# Mutating a nanobody against an ArsR/SmtB family regulator

The starting design is a 115-residue nanobody modelled against an ArsR/SmtB family metalloregulator, a transcription factor from Gammaproteobacteria. All structures and outcomes here are computed rather than measured.

Target sequence: MNVINFYKLLSDPSRLKILLLLQQEELCVCELMHALEESQPKVSRNLSELKKGKLVIDRKSAQWVFYKLNPDLESWIKNVITETGKFNSQLTSTPLSRLDKMENRPNKF

Starting nanobody: QVQLQESGGGLVQAGGSLRLSCAVSGIIFGIYYMYWYRQAPGKQRELVAIIRLRGSTQYADSAKGRFTISRDNTKNTVYLQMDNLKPEDTAVYYCNAHFGFDSYWGQGTQVTVSS

Structure prediction before any mutation:
């Protein structure tokens, strides 16, 4: 992935927050909608862009599709994502608080 | 260097209790979700409990109501209180810390529940 396209993917606030939330755990669309207070079409569109850019992958479990960071990313990309999340916790603090209070989260076990 | 050190395992009679501890060093403990896994002989490692940054938890069905995960961010330690233990809880228990692309594991502690 070329560097300009990588940074273009991160430049959208919603896409960036999705990526940073996935550093904590796998999440489905419903969890991301709740965390970000965004519509399903918007979350799904941003996940599609992240998946096309190979930043995230999905897996199916029963009726759920969970998204996670792509473990096979180049080291420099991993480092940028990691450092961004470690030093910009203000971007995810409110979304994480909403997830903590979310009822009926999909079973991850 | 990152270290996860489990302790508190042992032999216990069915219906008894154990408290596992996992002391963590070498990471920014407050940004890591903490996990307990277990692996019985001949079986795949299975997730038992999750504790998130602000204390919300989830449990496997086999643990729900009997096990309690907790964390002390001032001591960089995560705990698993196991009550009403059953022979099927016999396994090696592992703590795990995860953030981003980092996943760190302890060496495990043996729990053996006799009938």
């Amino acid at each position: 992935m070329n560097v300009i396209n990588f940074y273009k993917l991160l430049s959208d606030p919603s896409r960036l927050k999705i990526l940073l939330l996935l550093q904590q755990e796998e999440l489905c669309v419903c969890e991301l909608m709740h965390a970000l207070e965004e519509s399903q079409p918007k979350v799904s569109r941003n996940l599609s862009e992240l998946k096309k850019g190979k930043l995230v992958i999905d897996r199916k479990s029963a009726q759920w599709v969970f998204y996670k960071l792509n473990p096979d990313l180049e080291s420099w990309i991993k480092n940028v994502i990691t450092e961004t999340g470690k030093f910009n916790s203000q971007l995810t603090s409110t979304p994480l608080s909403r997830l903590d209070k979310m009822e009926n989260r999909p079973n991850k076990f | 260097q990152v270290q996860l050190q489990e302790s508190g395992g042992g032999l216990v009679q069915a219906g008894g209790s154990l408290r596992l501890s996992c002391a963590v060093s070498g990471i920014i403990f407050g940004i890591y979700y903490m996990y307990w896994y277990r692996q019985a002989p001949g079986k795949q490692r299975e997730l038992v409990a999750i504790i998130r940054l602000r204390g919300s938890t989830q449990y496997a069905d086999s643990a729900k109501g009997r096990f309690t995960i907790s964390r002390d961010n001032t001591k960089n330690t995560v705990y698993l209180q196991m009550d009403n233990l059953k022979p099927e809880d016999t396994a090696v228990y592992y703590c795990n810390a995860h953030f981003g692309f980092d996943s760190y594991w302890g060496q495990g502690t043996q729990v053996t529940v006799s009938s």

Numbering runs sequentially along each chain, with no antibody scheme. The nanobody's CDR1 lies against target Gln24, Glu25 and Lys86. CDR2 reaches target Glu25 and Asp100 and joins framework residues around Phe109. CDR3 spans the target from Gln23 to the patch around Leu73 and Ile81.

Each candidate mutates the parent sequence, meaning the best nanobody so far, and is compared with it.

## Candidate 1

Do Tyr33 to Thr and Phe99 to Trp together enhance predicted affinity? Yes, they do.

In CDR1, Tyr33 packs on target Gln24 and Glu25 and hydrogen-bonds to Glu25, whereas threonine bonds to the Gln24 backbone. In CDR3, the larger Trp99 keeps target Gln23, Gly85 and Lys86 and trades Gln24 for Thr82. CDR2 also gains packing, while binder Ile31 leaves target Lys86. Neither mutation can be credited from this pair alone, and both enter the parent sequence.

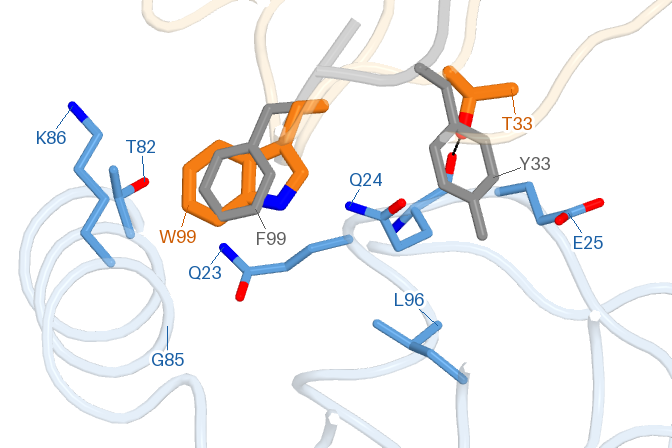
Tyr33 to Thr and Phe99 to Trp near target Gln24, Glu25 and Thr82, with old side chains gray, new ones orange and target residues blue. Throughout, dashed lines are the polar contacts of just the one model drawn; the discussion ignores those that don't recur across predictions.

## Candidate 2

Is predicted binding preserved, improved or reduced following Phe101 to Tyr? It is preserved.

Either ring at this CDR3 position packs on target Leu69, Leu73, Lys78 and Ile81. The added hydroxyl brings no evident benefit, and phenylalanine stays.

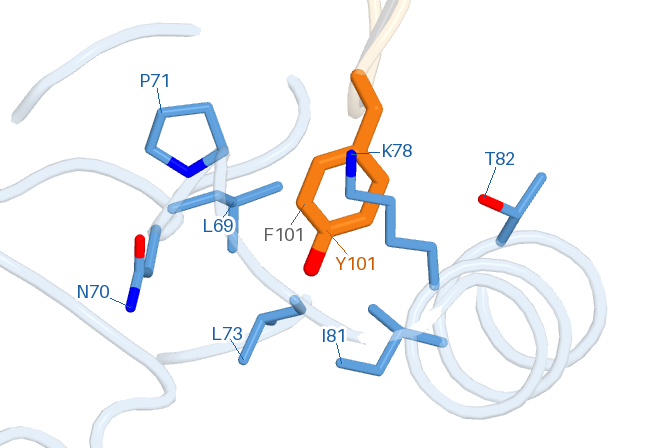
Phe101 to Tyr beside target Leu69, Leu73, Lys78 and Ile81.

## Candidate 3

Should Tyr35 to Phe be expected to bind worse than the parent sequence? No, about the same.

Tyr35 in CDR1 only grazes target Gln24 and Glu25, and phenylalanine makes no lasting contact. The hydroxyl seems dispensable, but removing it gains nothing, so tyrosine remains.

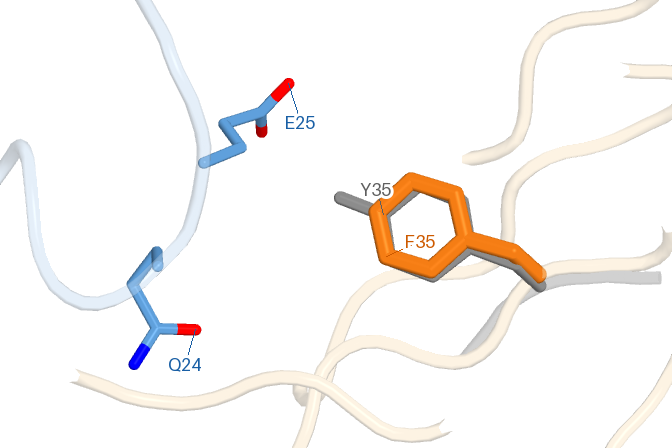
Tyr35 to Phe near target Gln24 and Glu25.

## Candidate 4

Does Trp99 to Thr show enhanced affinity in the prediction? No, it is diminished.

Tryptophan's broad ring covers target Gln23, Thr82, Gly85 and Lys86, while the short threonine merely brushes Gln23. The lost coverage may contribute, and Trp99 is kept.

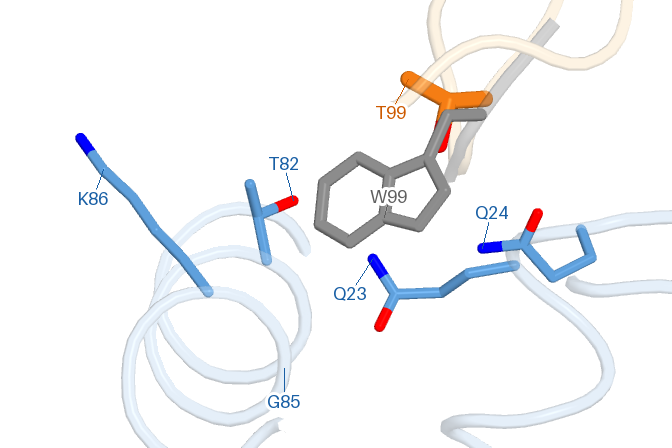
Trp99 to Thr beside target Gln23, Thr82, Gly85 and Lys86.

## Candidate 5

Does Ser56 to Glu preserve, improve or reduce modelled binding? It reduces it.

Ser56 in CDR2 hydrogen-bonds to target Asp100 through both backbone and side chain. Glutamate still packs there, but loses those bonds and puts one negative charge beside another. Both effects probably count against it, and serine stays.

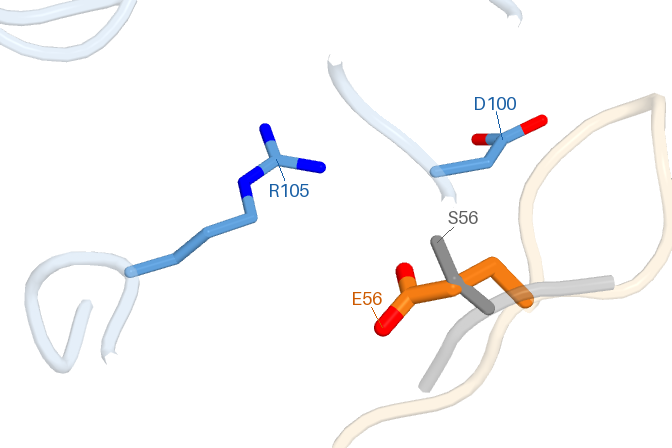
Ser56 to Glu near target Asp100 and Arg105.

## Candidate 6

In deciding what to keep, should we expect Phe101 to Met to bind worse? Yes, far worse, so it is dropped.

Methionine keeps target Leu69 and Lys78 and picks up Pro71, but loses Leu73 and Ile81. Since tyrosine is tolerated, this largely hydrophobic patch appears to need a flat aromatic ring, which a slender, flexible chain cannot replace.

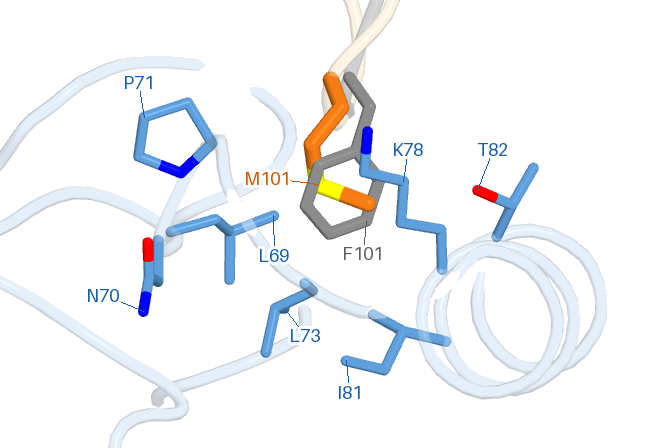
Phe101 to Met among target Leu69, Pro71, Leu73, Lys78 and Ile81.

## Candidate 7

Does Arg52 to Tyr raise predicted affinity above that of the parent sequence? No, it lowers it.

Arg52 in CDR2 forms a salt bridge with target Glu25, although it lies near the positive Arg105 and Lys108. Tyrosine removes the like-charge pairing and still packs on and hydrogen-bonds to Glu25, but gives up the salt bridge and packing on Arg105. Those seem to outweigh any repulsion, and arginine is retained.

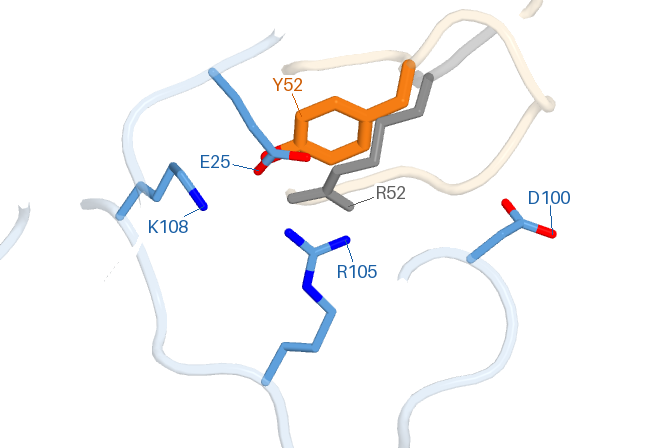
Arg52 to Tyr near target Glu25, Arg105 and Lys108.

## Candidate 8

Is computed binding preserved, improved or reduced after Trp99 to Glu? It is reduced.

Glutamate makes only glancing contact with target Gln23 and Gln24, and no salt bridge to Lys86 replaces the ring's packing. Binder Ile31 also loses its backbone hydrogen bond to target Gln24, so the cost may extend into CDR1. Tryptophan stays.

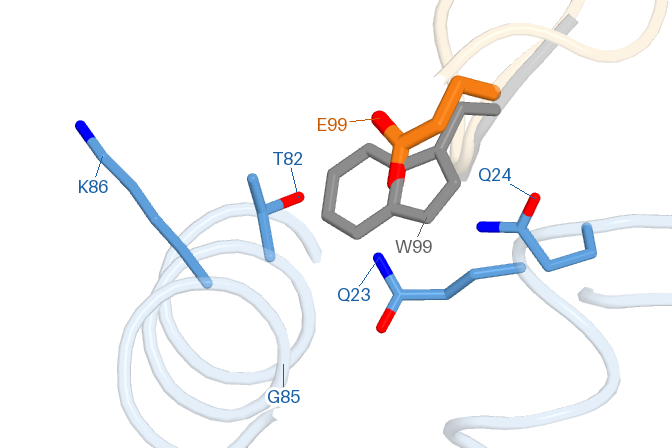
Trp99 to Glu near target Gln23, Gln24 and Lys86.

## Candidate 9

Is Arg54 to Leu predicted to bind worse than the parent sequence? No, it should bind better.

Arg54 in CDR2 packs on target Ser97 and Asp100 without forming a salt bridge. Leucine keeps both contacts and adds Leu96. A compact nonpolar side chain may suit this helix surface better than a flexible one with an unpaired charge. Leu54 joins the parent sequence.

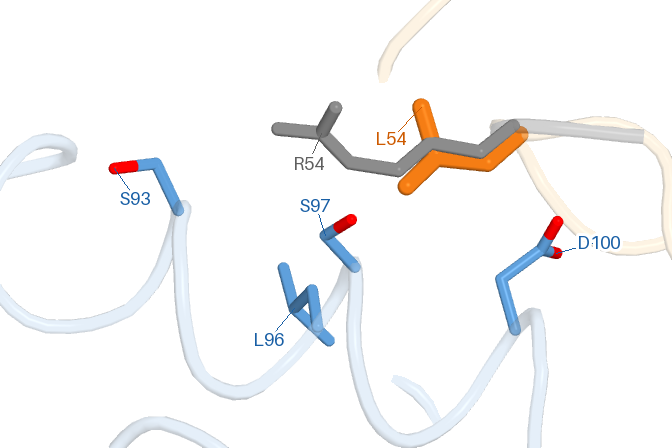
Arg54 to Leu beside target Leu96, Ser97 and Asp100.

## Candidate 10

Does Ser56 to Gly enhance predicted affinity? No, it is comparable.

Glycine loses serine's side-chain contacts with target Asp100 but keeps the backbone hydrogen bond. Binder Leu54 and Gly55 add backbone bonds to the same aspartate, perhaps compensating, while Leu54 leaves target Leu96. With no net gain, serine remains.

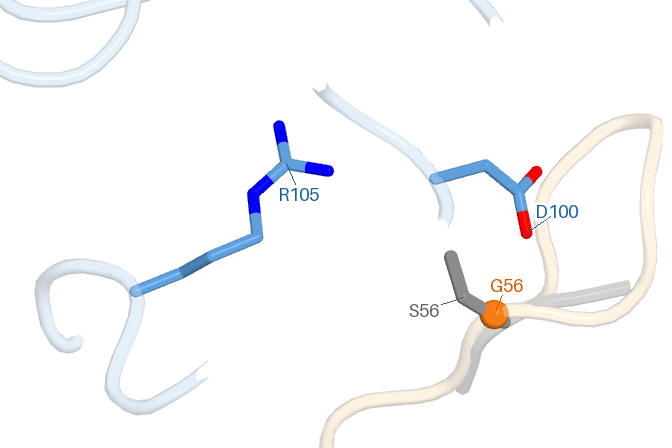
Ser56 to Gly near target Asp100 and Arg105.

## Candidate 11

Does Trp99 to Arg leave predicted binding preserved, improved or reduced? It is preserved.

Arginine only skims target Gln23 and Gln24, giving up the ring's packing on Gln23, Thr82 and Lys86, and binder Leu54 loses target Leu96. The contacts do not explain why arginine is tolerated when threonine and glutamate are not, though those were tested before Leu54 arrived. Lost packing cannot be the whole story here. Trp99 stays.

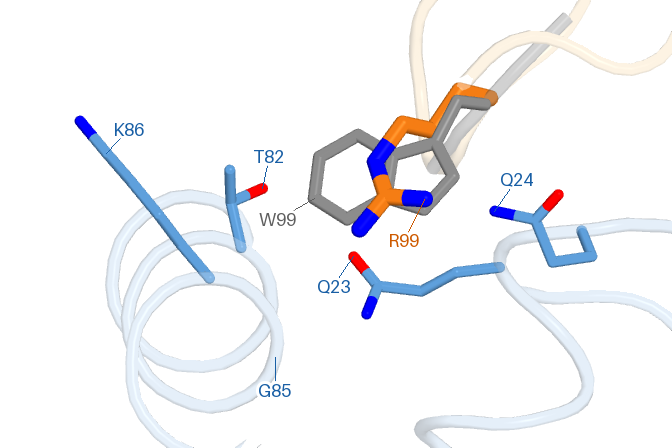
Trp99 to Arg near target Gln23, Gln24, Thr82 and Lys86.

## Candidate 12

Should Gly55 to Ser together with Ser56 to Arg be expected to bind worse? Yes, far worse.

Gly55 in CDR2 lightly touches target Asp100, and serine has no stable contact. Arg56 packs on Asp100 and bonds to the backbones of target Asp100 and Met102, but loses serine's original bonds and forms no salt bridge. Binder Leu54 also leaves target Leu96. Losing glycine's flexibility or adding bulk could disturb the loop, but the two cannot be separated. Neither mutation is kept.

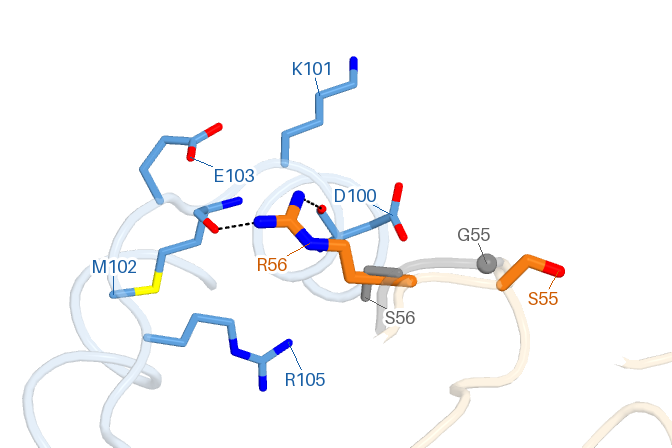
Gly55 to Ser and Ser56 to Arg near target Asp100 and Met102.

## Candidate 13

Does the reversion of Thr33 to Tyr enhance modelled affinity? No, it diminishes it.

Tyrosine regains its packing on target Gln24 and Glu25 and its bond to Glu25, but loses threonine's bond to the Gln24 backbone. Binder Trp99 adds target Gln24 and Gly85, while Leu54 loses Leu96. This isolates Thr33 as helpful in the current parent sequence, and it stays. A short side chain bonded to the backbone apparently matters more than extra packing.

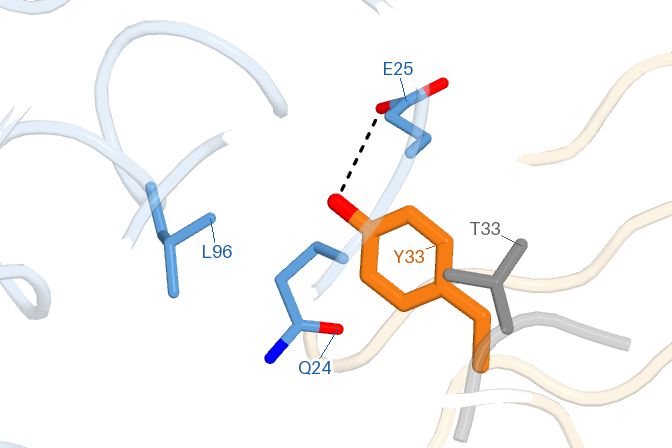
Thr33 to Tyr beside target Gln24 and Glu25.

## Candidate 14

Is binding predicted to be preserved, improved or reduced following Tyr59 to Gly? It is preserved.

With or without its ring, this CDR2 residue has only marginal contact with target Phe109. The side chain seems to contribute little to the interface, and the parent sequence is unchanged.

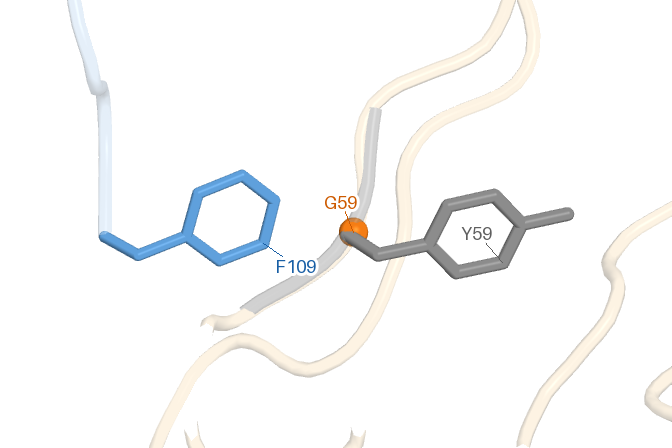
Tyr59 to Gly near target Phe109.

## Candidate 15

Would Ile31 to Thr combined with Arg52 to Tyr be expected to bind worse? Yes, worse than the parent sequence.

Position 31 in CDR1 loses its backbone hydrogen bond to target Gln24. Tyr52 again replaces the salt bridge to target Glu25 with a hydrogen bond, while binder Trp99 adds packing on target Gln24 and Gly85. Tyr52 is unfavorable alone and could account for the result, leaving the effect of Thr31 unknown. Both are dropped.

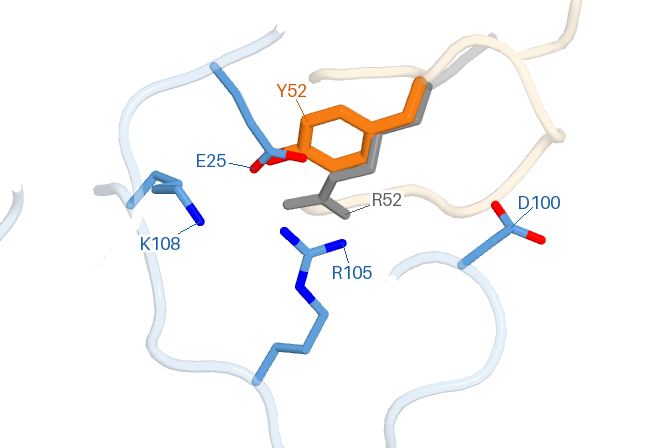
Arg52 to Tyr near target Glu25, Arg105 and Lys108.

## Candidate 16

Does Ile31 to Arg show enhanced predicted affinity? Yes, it does.

Both residues hydrogen-bond to target Gln24 through the backbone, and arginine adds no side-chain contact, so the contacts offer no clear explanation. Binder Trp99 gains target Gly85 while Leu54 loses Leu96, which suggests that the Leu96 contact is dispensable. Arg31 enters the parent sequence.

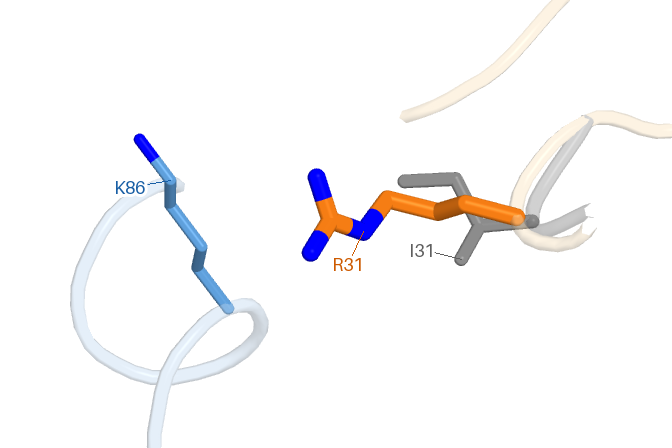
Ile31 to Arg near target Lys86.

## Candidate 17

Does Gln58 to Ile preserve, improve or reduce computed binding? It reduces it.

Gln58 in CDR2 packs on target Phe109 and hydrogen-bonds to the backbones of Arg105 and Pro106. Isoleucine keeps the packing but has no polar group to make those bonds, which probably explains the loss. Glutamine stays.

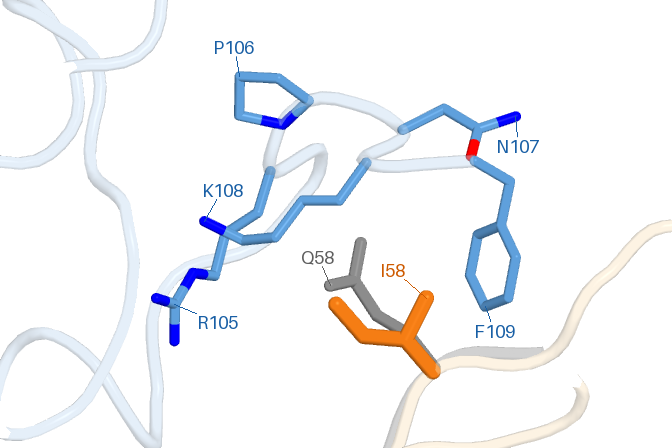
Gln58 to Ile beside target Arg105, Pro106 and Phe109.

## The final design

Candidate 16 is the best overall, carrying Ile31 to Arg, Tyr33 to Thr, Arg54 to Leu and Phe99 to Trp. It is predicted to bind far better than the starting design, with a confidently modelled interface.

Final nanobody: QVQLQESGGGLVQAGGSLRLSCAVSGIIFGRYTMYWYRQAPGKQRELVAIIRLLGSTQYADSAKGRFTISRDNTKNTVYLQMDNLKPEDTAVYYCNAHWGFDSYWGQGTQVTVSS

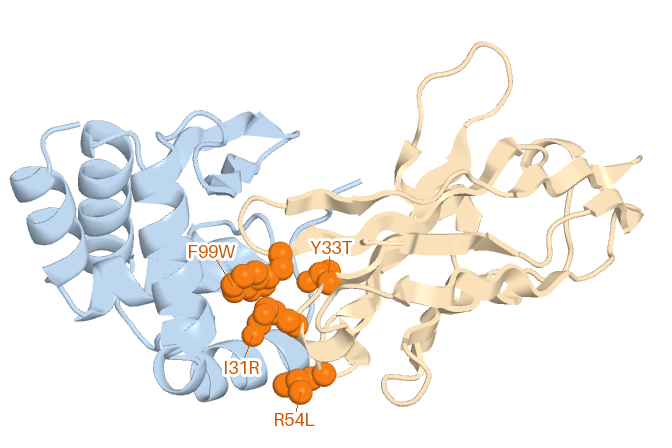
The whole final complex, with the target pale blue, the binder pale orange and the side chains that differ from the start as orange spheres.

## What this target wants

In CDR3, the predictions favor an aromatic ring at binder position 101, covering target Leu69, Leu73, Lys78 and Ile81. Tryptophan at 99 lies across target Gln23, Thr82, Gly85 and Lys86, although arginine does comparably. Between them, binder Gly100 makes a backbone hydrogen bond with target Gln23.

In CDR1, they favor a small threonine at 33, bonded to target Gln24, and arginine over isoleucine at 31 for reasons that remain unclear. In CDR2, they favor arginine at 52 to pair with target Glu25, leucine at 54, serine or glycine at 56 beside target Asp100, and glutamine at 58 to bond to the target's backbone. Binder Leu47, Ile50 and Ala60 pack on target Phe109 but are untested, while positions 35 and 59 seem peripheral.

The predictions disfavor methionine at 101, threonine or glutamate at 99, tyrosine at 33 or 52, glutamate at 56, isoleucine at 58, and Ser55 paired with Arg56. Overall, they favor aromatic packing on the target's hydrophobic patch, with polar side chains sized to reach its backbone and acidic residues.